# A helical minibinder against calmodulin

The target is calmodulin from Spirotrichea, possibly only part of the protein: MARKNLTTYLFVDIDLQRAEVREIFELFDKNSSGRVSVSELGTIVRALGLNPTEAEVIEMIKKVDLQGIGSFGLKQLEDLVKEKEKENNPNAFKELVDALRVFDSDKDGLLSAEEFKHAMMTMGEKMQEYEIDEIVNDSDLVQNKQIKIETFAQLIMNRV

The starting design is a 64-residue minibinder: RRRRRRRRSSRLRRLYPRFVLQIFDAQLLQVMLDVAARGDDGEEGRAAIEQAERSRENMARYLQ

This is the structural model for those sequences.
């Protein structure tokens, strides 16, 4: 059996992910019965780094406990976490890019920094100019008074 | 290592979620204005507004 081959490098991330889910499941499975009460599901998924609303937790309970037993096993938790990770990552970036396109009047993938700043200062619960300036300056992405939308979105998603 | 730099960096980090949500609020407002300008009182107009609302809610949850 080869345990330290090149393929270990490719699968380490998947194995770490499964180990984290298993470790947290086992912390809540105090009697080592293989099952955890659905009342603990919200706490468990938040410990794993998810941020569901209470309504979302209710839907998650339905998914892990189709029979209505009141408990779920490790496999159900693993499947739920995998499903939620796929839902969150690609959609968040794409949705931010699409939202920023509102300010791209020329449809060239570039924002006018001044027009964007003005819009951000005039919307409902407005940000102050110095707050917007801190973010724009922190990004260091302004060239010719313009900002590339996809580059800006990627930077923002890395800093949230 | 200065504590003021840590607080300023932490404050800047907290600005990013507010900044993102403001972007989605602007998107929602623009969609509502576009629907109104077209006179689109039907299902397509309502769906466009609901999609922008859902995008804002999805991002708010992601940032939580």
């Amino acid at each position: 059996m080869a345990r330290k081959n090149l393929t270990t490098y490719l699968f380490v991330d998947i194995d770490l992910q499964r180990a984290e889910v298993r470790e947290i499941f086992e912390l809540f499975d105090k009697n080592s019965s293989g099952r955890v009460s659905v009342s603990e599901l919200g706490t468990i998924v938040r410990a794993l780094g998810l941020n569901p609303t209470e309504a979302e937790v209710i839907e998650m309970i339905k998914k892990v406990d189709l029979q209505g037993i009141g408990s779920f096993g490790l496999k159900q938790l693993e499947d739920l976490v995998k499903e939620k990770e796929k839902e969150n990552n690609p959609n968040a970036f794409k949705e931010l890019v699409d939202a920023l396109r509102v300010f791209d009047s020329d449809k060239d993938g570039l924002l006018s920094a001044e027009e964007f700043k003005h819009a951000m200062m005039t919307m409902g619960e407005k940000m102050q100019e110095y707050e917007i300036d801190e973010i724009v300056n922190d990004s260091d992405l302004v060239q010719n008074k313009q900002i590339k939308i996809e580059t800006f979105a990627q930077l923002i998603m890395n800093r949230v | 290592r200065r504590r003021r730099r840590r607080r300023r960096s932490s404050r800047l980090r907290r600005l990013y979620p507010r900044f993102v949500l403001q972007i989605f609020d602007a998107q929602l407002l623009q969609v509502m204005l576009d629907v109104a300008a077209r006179g689109d009182d039907g299902e397509e107009g309502r769906a466009a507004i609901e999609q922008a609302e859902r995008s804002r809610e999805n991002m708010a949850r992601y940032l939580q």

The site lies in the target's C-terminal half. Leu96, Ala99, Leu100, Phe103, Phe116, Met120, Ile135, Phe152 and Ile156 form a nonpolar surface, bordered by the charged Glu131, Glu134, Asp138 and Arg159 and by a loop running from Met123 to Met127. The binder lays its first helix across this surface, and its second helix reaches the target's Ala92, Met157 and Val160.

All structures and effects described here come from computation, and none has been confirmed by experiment. Each mutant is made from, and compared with, the best design so far, called the parent. Mutated positions always belong to the binder.

## 1. Position 22

Isoleucine in place of Gln22 leaves predicted binding essentially unchanged. The glutamine lies against the target's Met120 and Met127, and isoleucine keeps both neighbours while also reaching Glu125. A more hydrophobic side chain might seem to suit the methionines, but it brings no evident advantage. The starting design remains the parent.

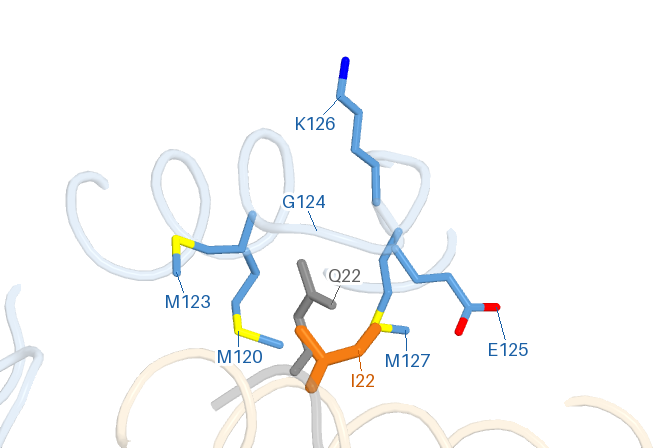
Isoleucine in place of Gln22 near target Met120, Glu125 and Met127, with the old side chain gray, the new one orange and target residues blue. Here and below, any dashes link polar atoms that lie close in one sampled model; some don't hold up in repeat predictions, and the text doesn't count them.

## 2. Position 20

Alanine in place of Val20 is predicted to destabilize the complex. Valine only grazes the target's Leu96, Ile156 and Val160, and alanine retains just a faint contact with Ile156. Even loosely held methyl groups may help to fill a nonpolar interface. Valine stays.

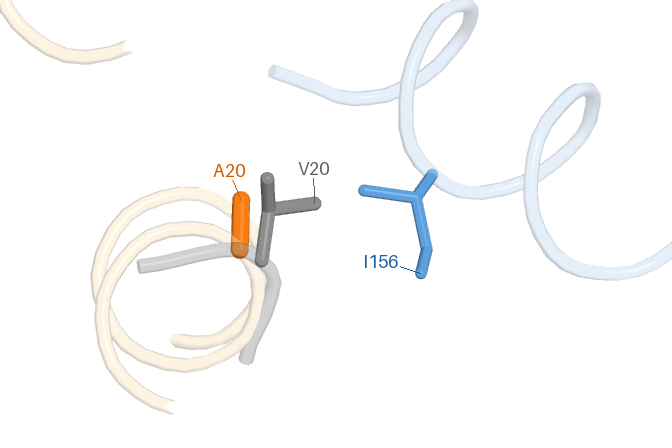
Alanine in place of Val20 beside target Ile156, with the old binder overlaid on the new pose.

## 3. Positions 16 and 61

A mutant with phenylalanine in place of Tyr16 and histidine in place of Arg61 is predicted to bind more weakly. Tyrosine rests on the target's Ile135, Ile156 and Arg159 and forms hydrogen bonds with Asp138 and Arg159. Phenylalanine, lacking the hydroxyl, loses those bonds and also leaves Ile135. The binder shifts, and its Leu12 parts from the target's Glu134 and Asp138.

Neither residue at 61 has a lasting target contact, so position 16 is the likelier cause. Both mutations are dropped.

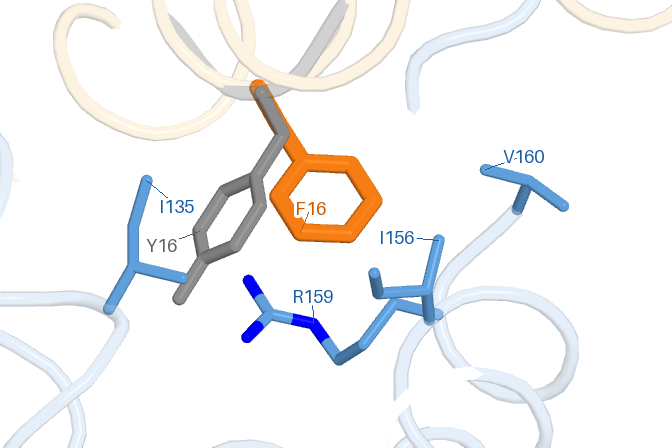
Phenylalanine in place of Tyr16 near target Ile135, Ile156 and Arg159, with the old binder overlaid on the new pose.

## 4. Positions 12 and 16

Histidine in place of Leu12, together with phenylalanine in place of Tyr16, gives a predicted loss. Histidine exchanges leucine's contacts with the target's Glu134 and Asp138 for a hydrogen bond to Arg159. Phenylalanine keeps the ring's neighbours and adds the target's Val160, but the tyrosine's hydrogen bonds are gone, as is the contact between binder Leu29 and target Met123. The new bond apparently does not make up for this, and the parent stands.

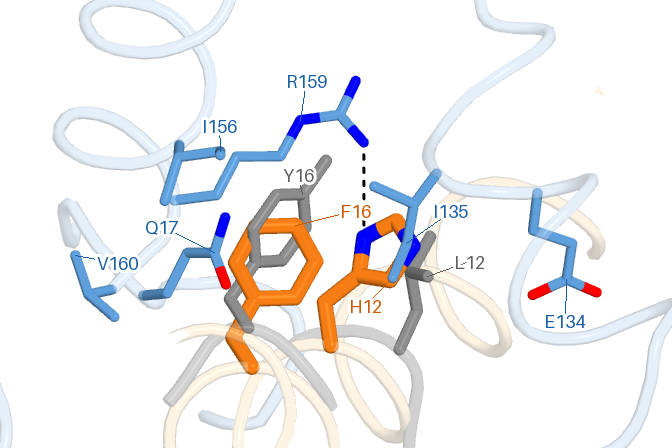
Histidine in place of Leu12 and phenylalanine in place of Tyr16 near target Glu134, Ile135 and Arg159, with the old binder overlaid on the new pose.

## 5. Position 29

Glutamate in place of Leu29 is predicted to stabilize the complex. Like leucine, it lies against the target's Met123, but it also forms a hydrogen bond with the backbone of Gly124. Loops often leave backbone groups free, and glutamate can offer them a carboxylate while its methylene groups preserve nonpolar contact.

Elsewhere, the binder's Gln22 reaches target Gly124, Gln30 reaches target Met123, and Asn58 forms a hydrogen bond with target Glu95. Better seating against the loop is a plausible explanation. This mutant becomes the parent.

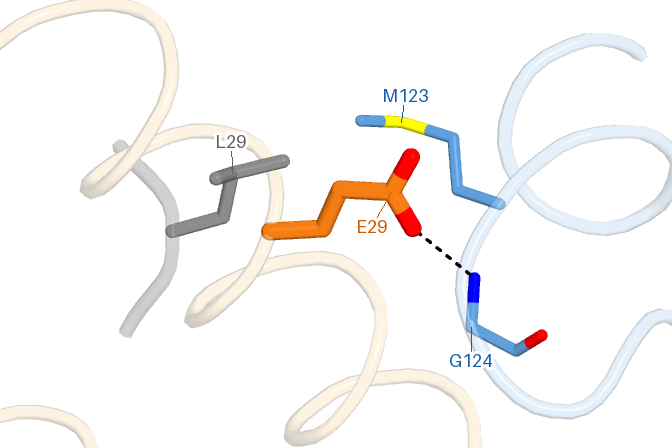
Glutamate in place of Leu29 beside target Met123 and Gly124.

## 6. Positions 17 and 59

With valine in place of Pro17 and glutamine in place of Met59, the binder is predicted to bind more weakly. Valine firms up a marginal contact with the target's Val160, and glutamine stays on Ala92 while adding a hydrogen bond to its backbone. The binder's Arg13 and Tyr16 gain contacts too, whereas Leu12 leaves target Asp138 and Gln22 leaves target Glu125. These mixed changes do not clearly explain the result. Neither mutation is kept.

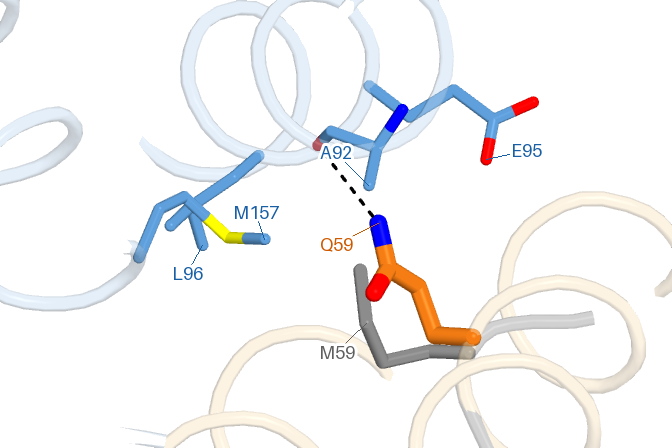
Glutamine in place of Met59 near target Ala92, Glu95, Leu96 and Met157.

## 7. Positions 11 and 23

Tyrosine in place of Arg11, combined with alanine in place of Ile23, is predicted to destabilize the complex. In this parent Arg11 only brushes the target's Tyr130 and Glu134, and tyrosine settles against Glu134. Ile23 sits among the target's Leu96, Ala99, Leu100, Phe116 and Met120, of which alanine reaches only Met120. An underfilled hydrophobic pocket is the probable cost, although the mutations are not tested apart. The parent is retained.

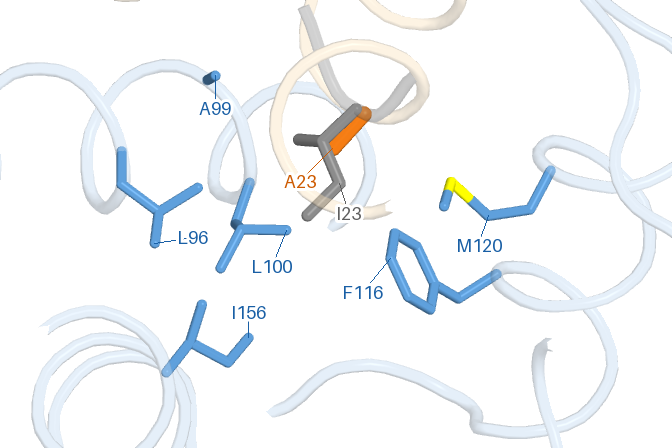
Alanine in place of Ile23 among target Leu96, Ala99, Leu100, Phe116 and Met120.

## 8. Positions 15 and 22

Tryptophan in place of Leu15 and tyrosine in place of Gln22 together bring a predicted loss. Leucine touches the target's Met127, Glu131 and Ile135, while tryptophan keeps only Glu131. In this parent Gln22 forms hydrogen bonds with the target backbone at Met120, Met123 and Glu125. Tyrosine lies against Glu125 and Met127 without replacing those bonds.

The binder shifts, gaining contacts through Asp25 and Gln30, but its Arg8, Leu12 and Tyr16 lose their interactions with target Asp138. One or both rings may be too bulky, and both are set aside.

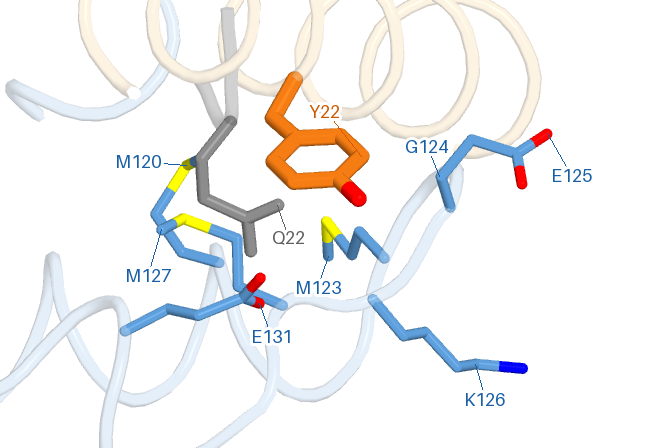
Tyrosine in place of Gln22 beside target Met120 and the loop from Met123 to Met127.

## 9. Positions 12 and 16

Methionine in place of Leu12 with valine in place of Tyr16 is predicted to bind far more weakly. Methionine keeps the target's Glu134 but loses Asp138. Valine only skims the surface that tyrosine covered and has no polar group for the target's Asp138 or Arg159. The salt bridge from binder Arg8 to target Asp138 also disappears, and binder Gln22 loses some contact with the loop. Removing both ring and hydroxyl probably accounts for much of the loss. The parent is unchanged.

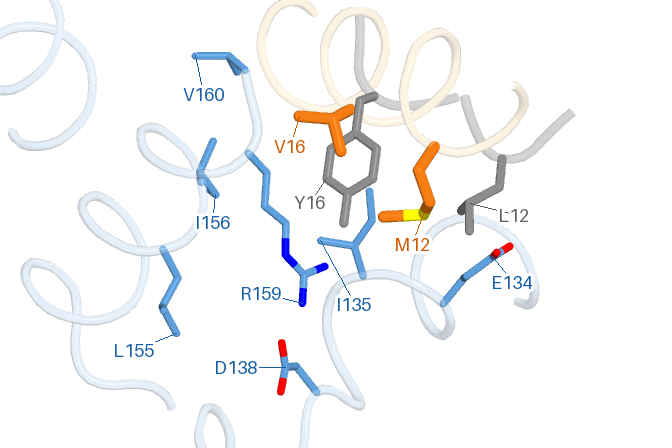
Methionine in place of Leu12 and valine in place of Tyr16 near target Glu134, Ile135, Asp138 and Arg159.

## 10. Positions 16 and 64

A large predicted loss follows from phenylalanine in place of Tyr16 and arginine in place of Gln64. The ring stays on the target's Ile135 and Arg159 but loses Ile156 and the hydrogen bonds. Arginine grazes the target's Glu20 and Glu85, where glutamine had no regular partner. The binder shifts, pulling its Phe19 off target Ile156 and loosening its hold on the loop.

Neither mutation is kept. Every replacement of Tyr16 has come with a second mutation, but their shared decline suggests that the hydroxyl helps to position the helix.

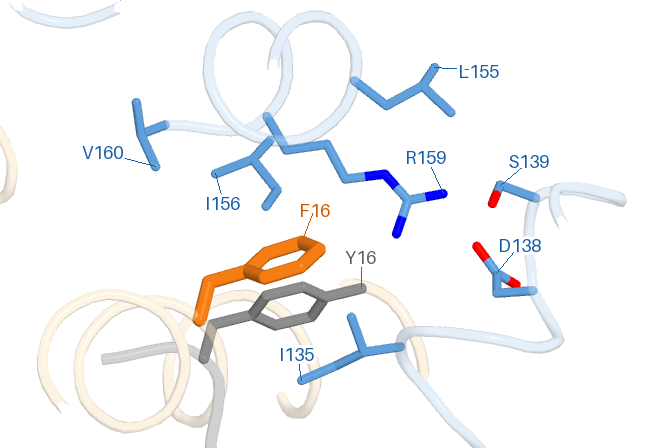
Phenylalanine in place of Tyr16 near target Ile135, Asp138, Ile156 and Arg159.

## 11. Positions 4 and 27

Asparagine in place of Arg4 and alanine in place of Gln27 yield a predicted gain. Position 4 has no persistent target contact before or after. Alanine keeps glutamine's contacts with the target's Ala99 and Val102 and adds Phe103, while the binder's Val31 now reaches Val102. A small nonpolar side chain may let the helix settle closer to this patch, though a contribution from Asn4 cannot be excluded. Both mutations pass into the new parent.

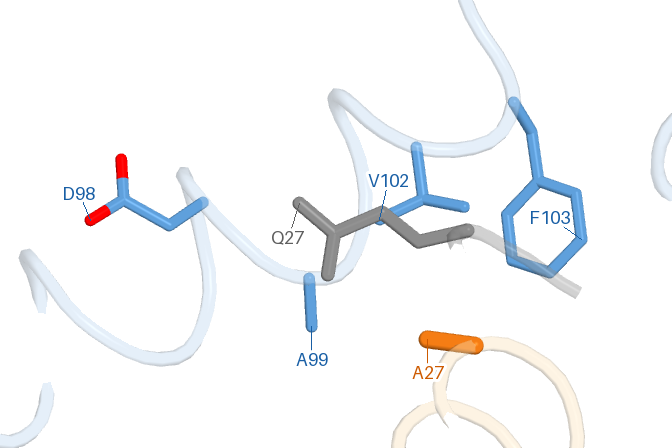
Alanine in place of Gln27 near target Ala99, Val102 and Phe103.

## 12. Position 26

Leucine in place of Ala26 is predicted to destabilize the complex severely. Alanine touches the target's Phe103, and leucine extends further to Ala119, Met120 and Met123. However, the binder's Gln22 loses contact with target Gly124 and Glu125, and its Asp25 with Gly124. The larger side chain seems to wedge the loop away from the helix, so added hydrophobic contact need not mean a better fit. Alanine stays.

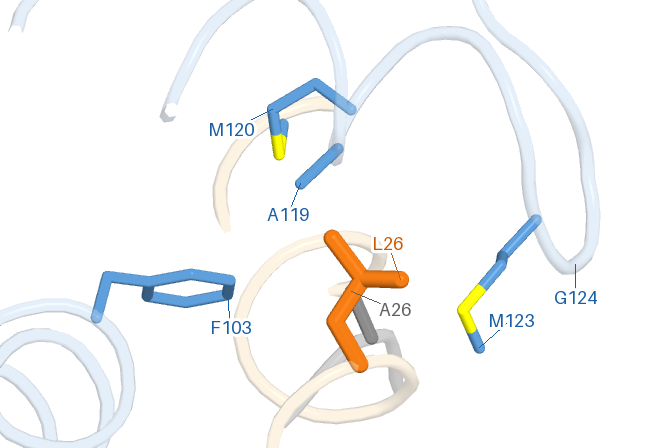
Leucine in place of Ala26 among target Phe103, Ala119, Met120 and Met123.

## 13. Positions 1 and 19

Serine in place of Arg1 with leucine in place of Phe19 makes little predicted difference. Position 1 does not engage the target in either form. Leucine retains phenylalanine's contacts with the target's Phe116, Met120, Met127 and Ile135 but falls short of Phe152 and Ile156. The remaining hydrophobic contact appears sufficient, but with no gain the parent stands.

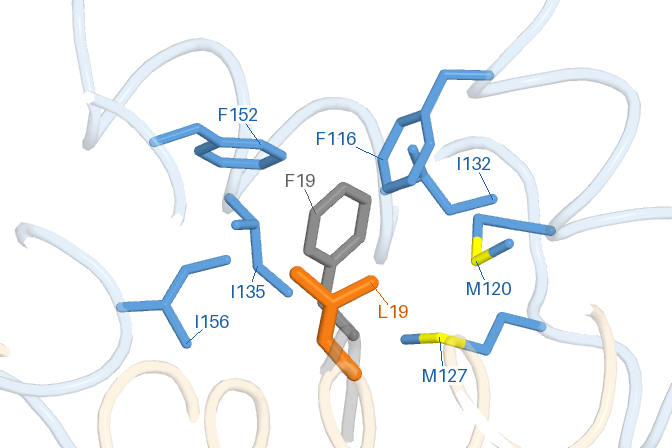
Leucine in place of Phe19 near target Phe116, Met120, Met127, Ile135, Phe152 and Ile156.

## 14. Position 1

On its own, serine in place of Arg1 is predicted to be neutral. Neither side chain holds on to the target, and binder Asn58 loses some contact with target Glu95 at no evident cost. Serine is therefore unlikely to have masked a penalty from leucine at 19 in the previous mutant. Arg1 remains.

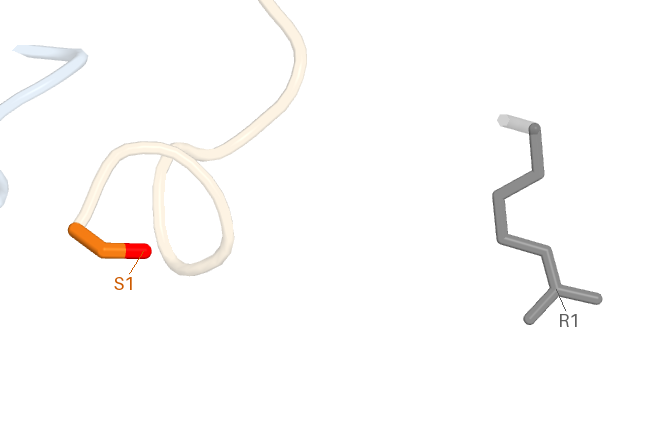
Serine in place of Arg1, with the old binder overlaid on the new pose and no target residue close enough to draw.

## 15. Position 54

Predicted binding holds steady with glutamate in place of Arg54. This second-helix position has no consistent target partner with either residue, which probably explains why reversing its charge matters so little. The mutation is not adopted.

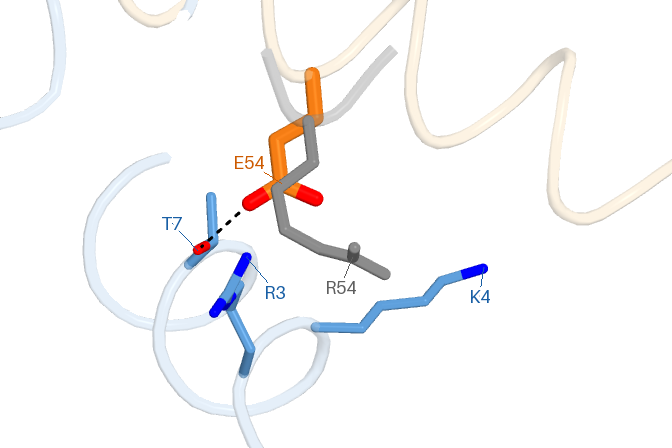
Glutamate in place of Arg54, shown with target Arg3, Lys4 and Thr7.

## 16. Position 61

Alanine in place of Arg61 is predicted neither to stabilize nor to destabilize the complex. Neither residue engages the target, and a new hydrogen bond between binder Ser55 and target Glu95 brings no clear benefit. The arginine seems dispensable, which supports attributing the loss in mutant 3 to position 16. The parent is kept.

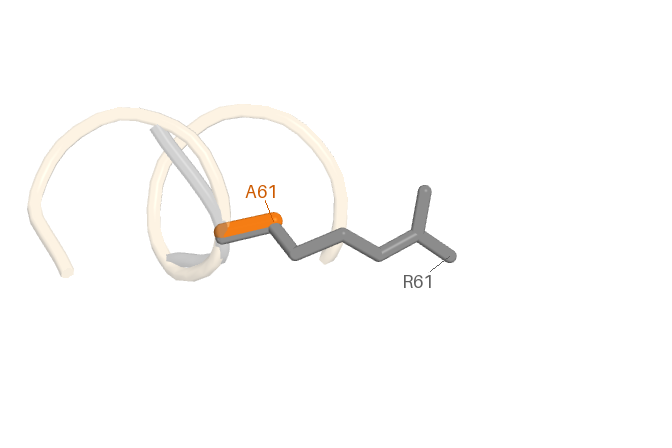
Alanine in place of Arg61, with the old binder overlaid on the new pose and no target residue close enough to draw.

## 17. Positions 60 and 61

A mutant with leucine in place of Ala60 and asparagine in place of Arg61 is predicted to bind about as tightly as the parent. Both positions remain outside the interface, and the bond between binder Ser55 and target Glu95 again appears without apparent effect. Neither mutation is carried forward.

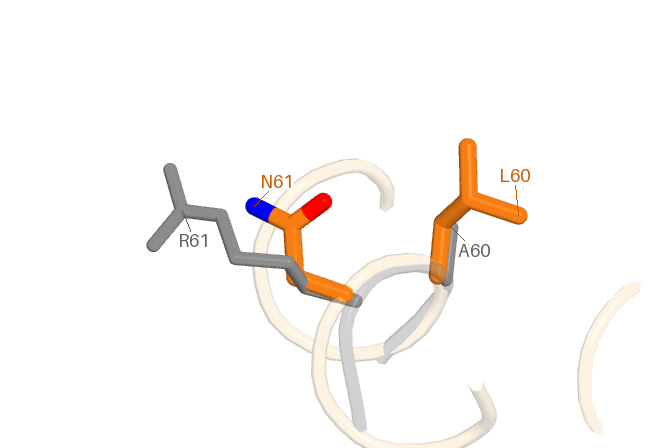
Leucine in place of Ala60 and asparagine in place of Arg61, with the old binder overlaid on the new pose and no target residue close enough to draw.

## The resulting design

The best design overall is mutant 11, with asparagine in place of Arg4, alanine in place of Gln27 and glutamate in place of Leu29. It is predicted to bind more tightly than the starting design, and its interface is modelled with confidence.

Its sequence is: RRRNRRRRSSRLRRLYPRFVLQIFDAALEQVMLDVAARGDDGEEGRAAIEQAERSRENMARYLQ

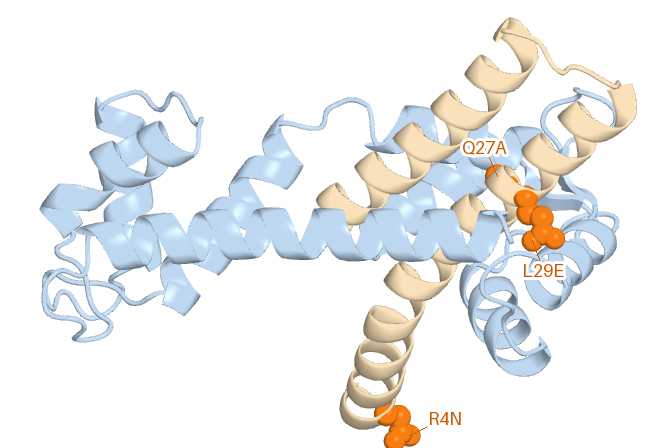
The whole final complex, with the target pale blue, the binder pale orange and side chains that differ from the start as orange spheres.

## What this site asks of a binder

The predictions favor a helix with a well-filled hydrophobic centre. The binder's Ile23 and Val20 appear to need their bulk, while position 19 accepts phenylalanine or leucine. Leu15 and Phe24 extend this face, although their individual contributions are untested. Where the helix passes the target's Phe103, small residues are favored: alanine at 26 and, less certainly, at 27.

At the edges, the predictions favor side chains that combine nonpolar contact with hydrogen bonding. The binder's Tyr16 ties into the target's Asp138 and Arg159, and its Glu29 into the backbone of target Gly124. Binder Gln22 also bonds to the backbone around this loop, though isoleucine serves equally well in the starting design. Binder Arg11 and Arg18 form salt bridges with target Glu134 and Glu131, whereas positions 1, 54, 60 and 61 tolerate change without predicted gain.

The changes to avoid, on these predictions, are removing the hydroxyl or ring of Tyr16, trimming positions 20 or 23 to alanine, enlarging position 26, and placing bulky aromatics at 15 and 22 together.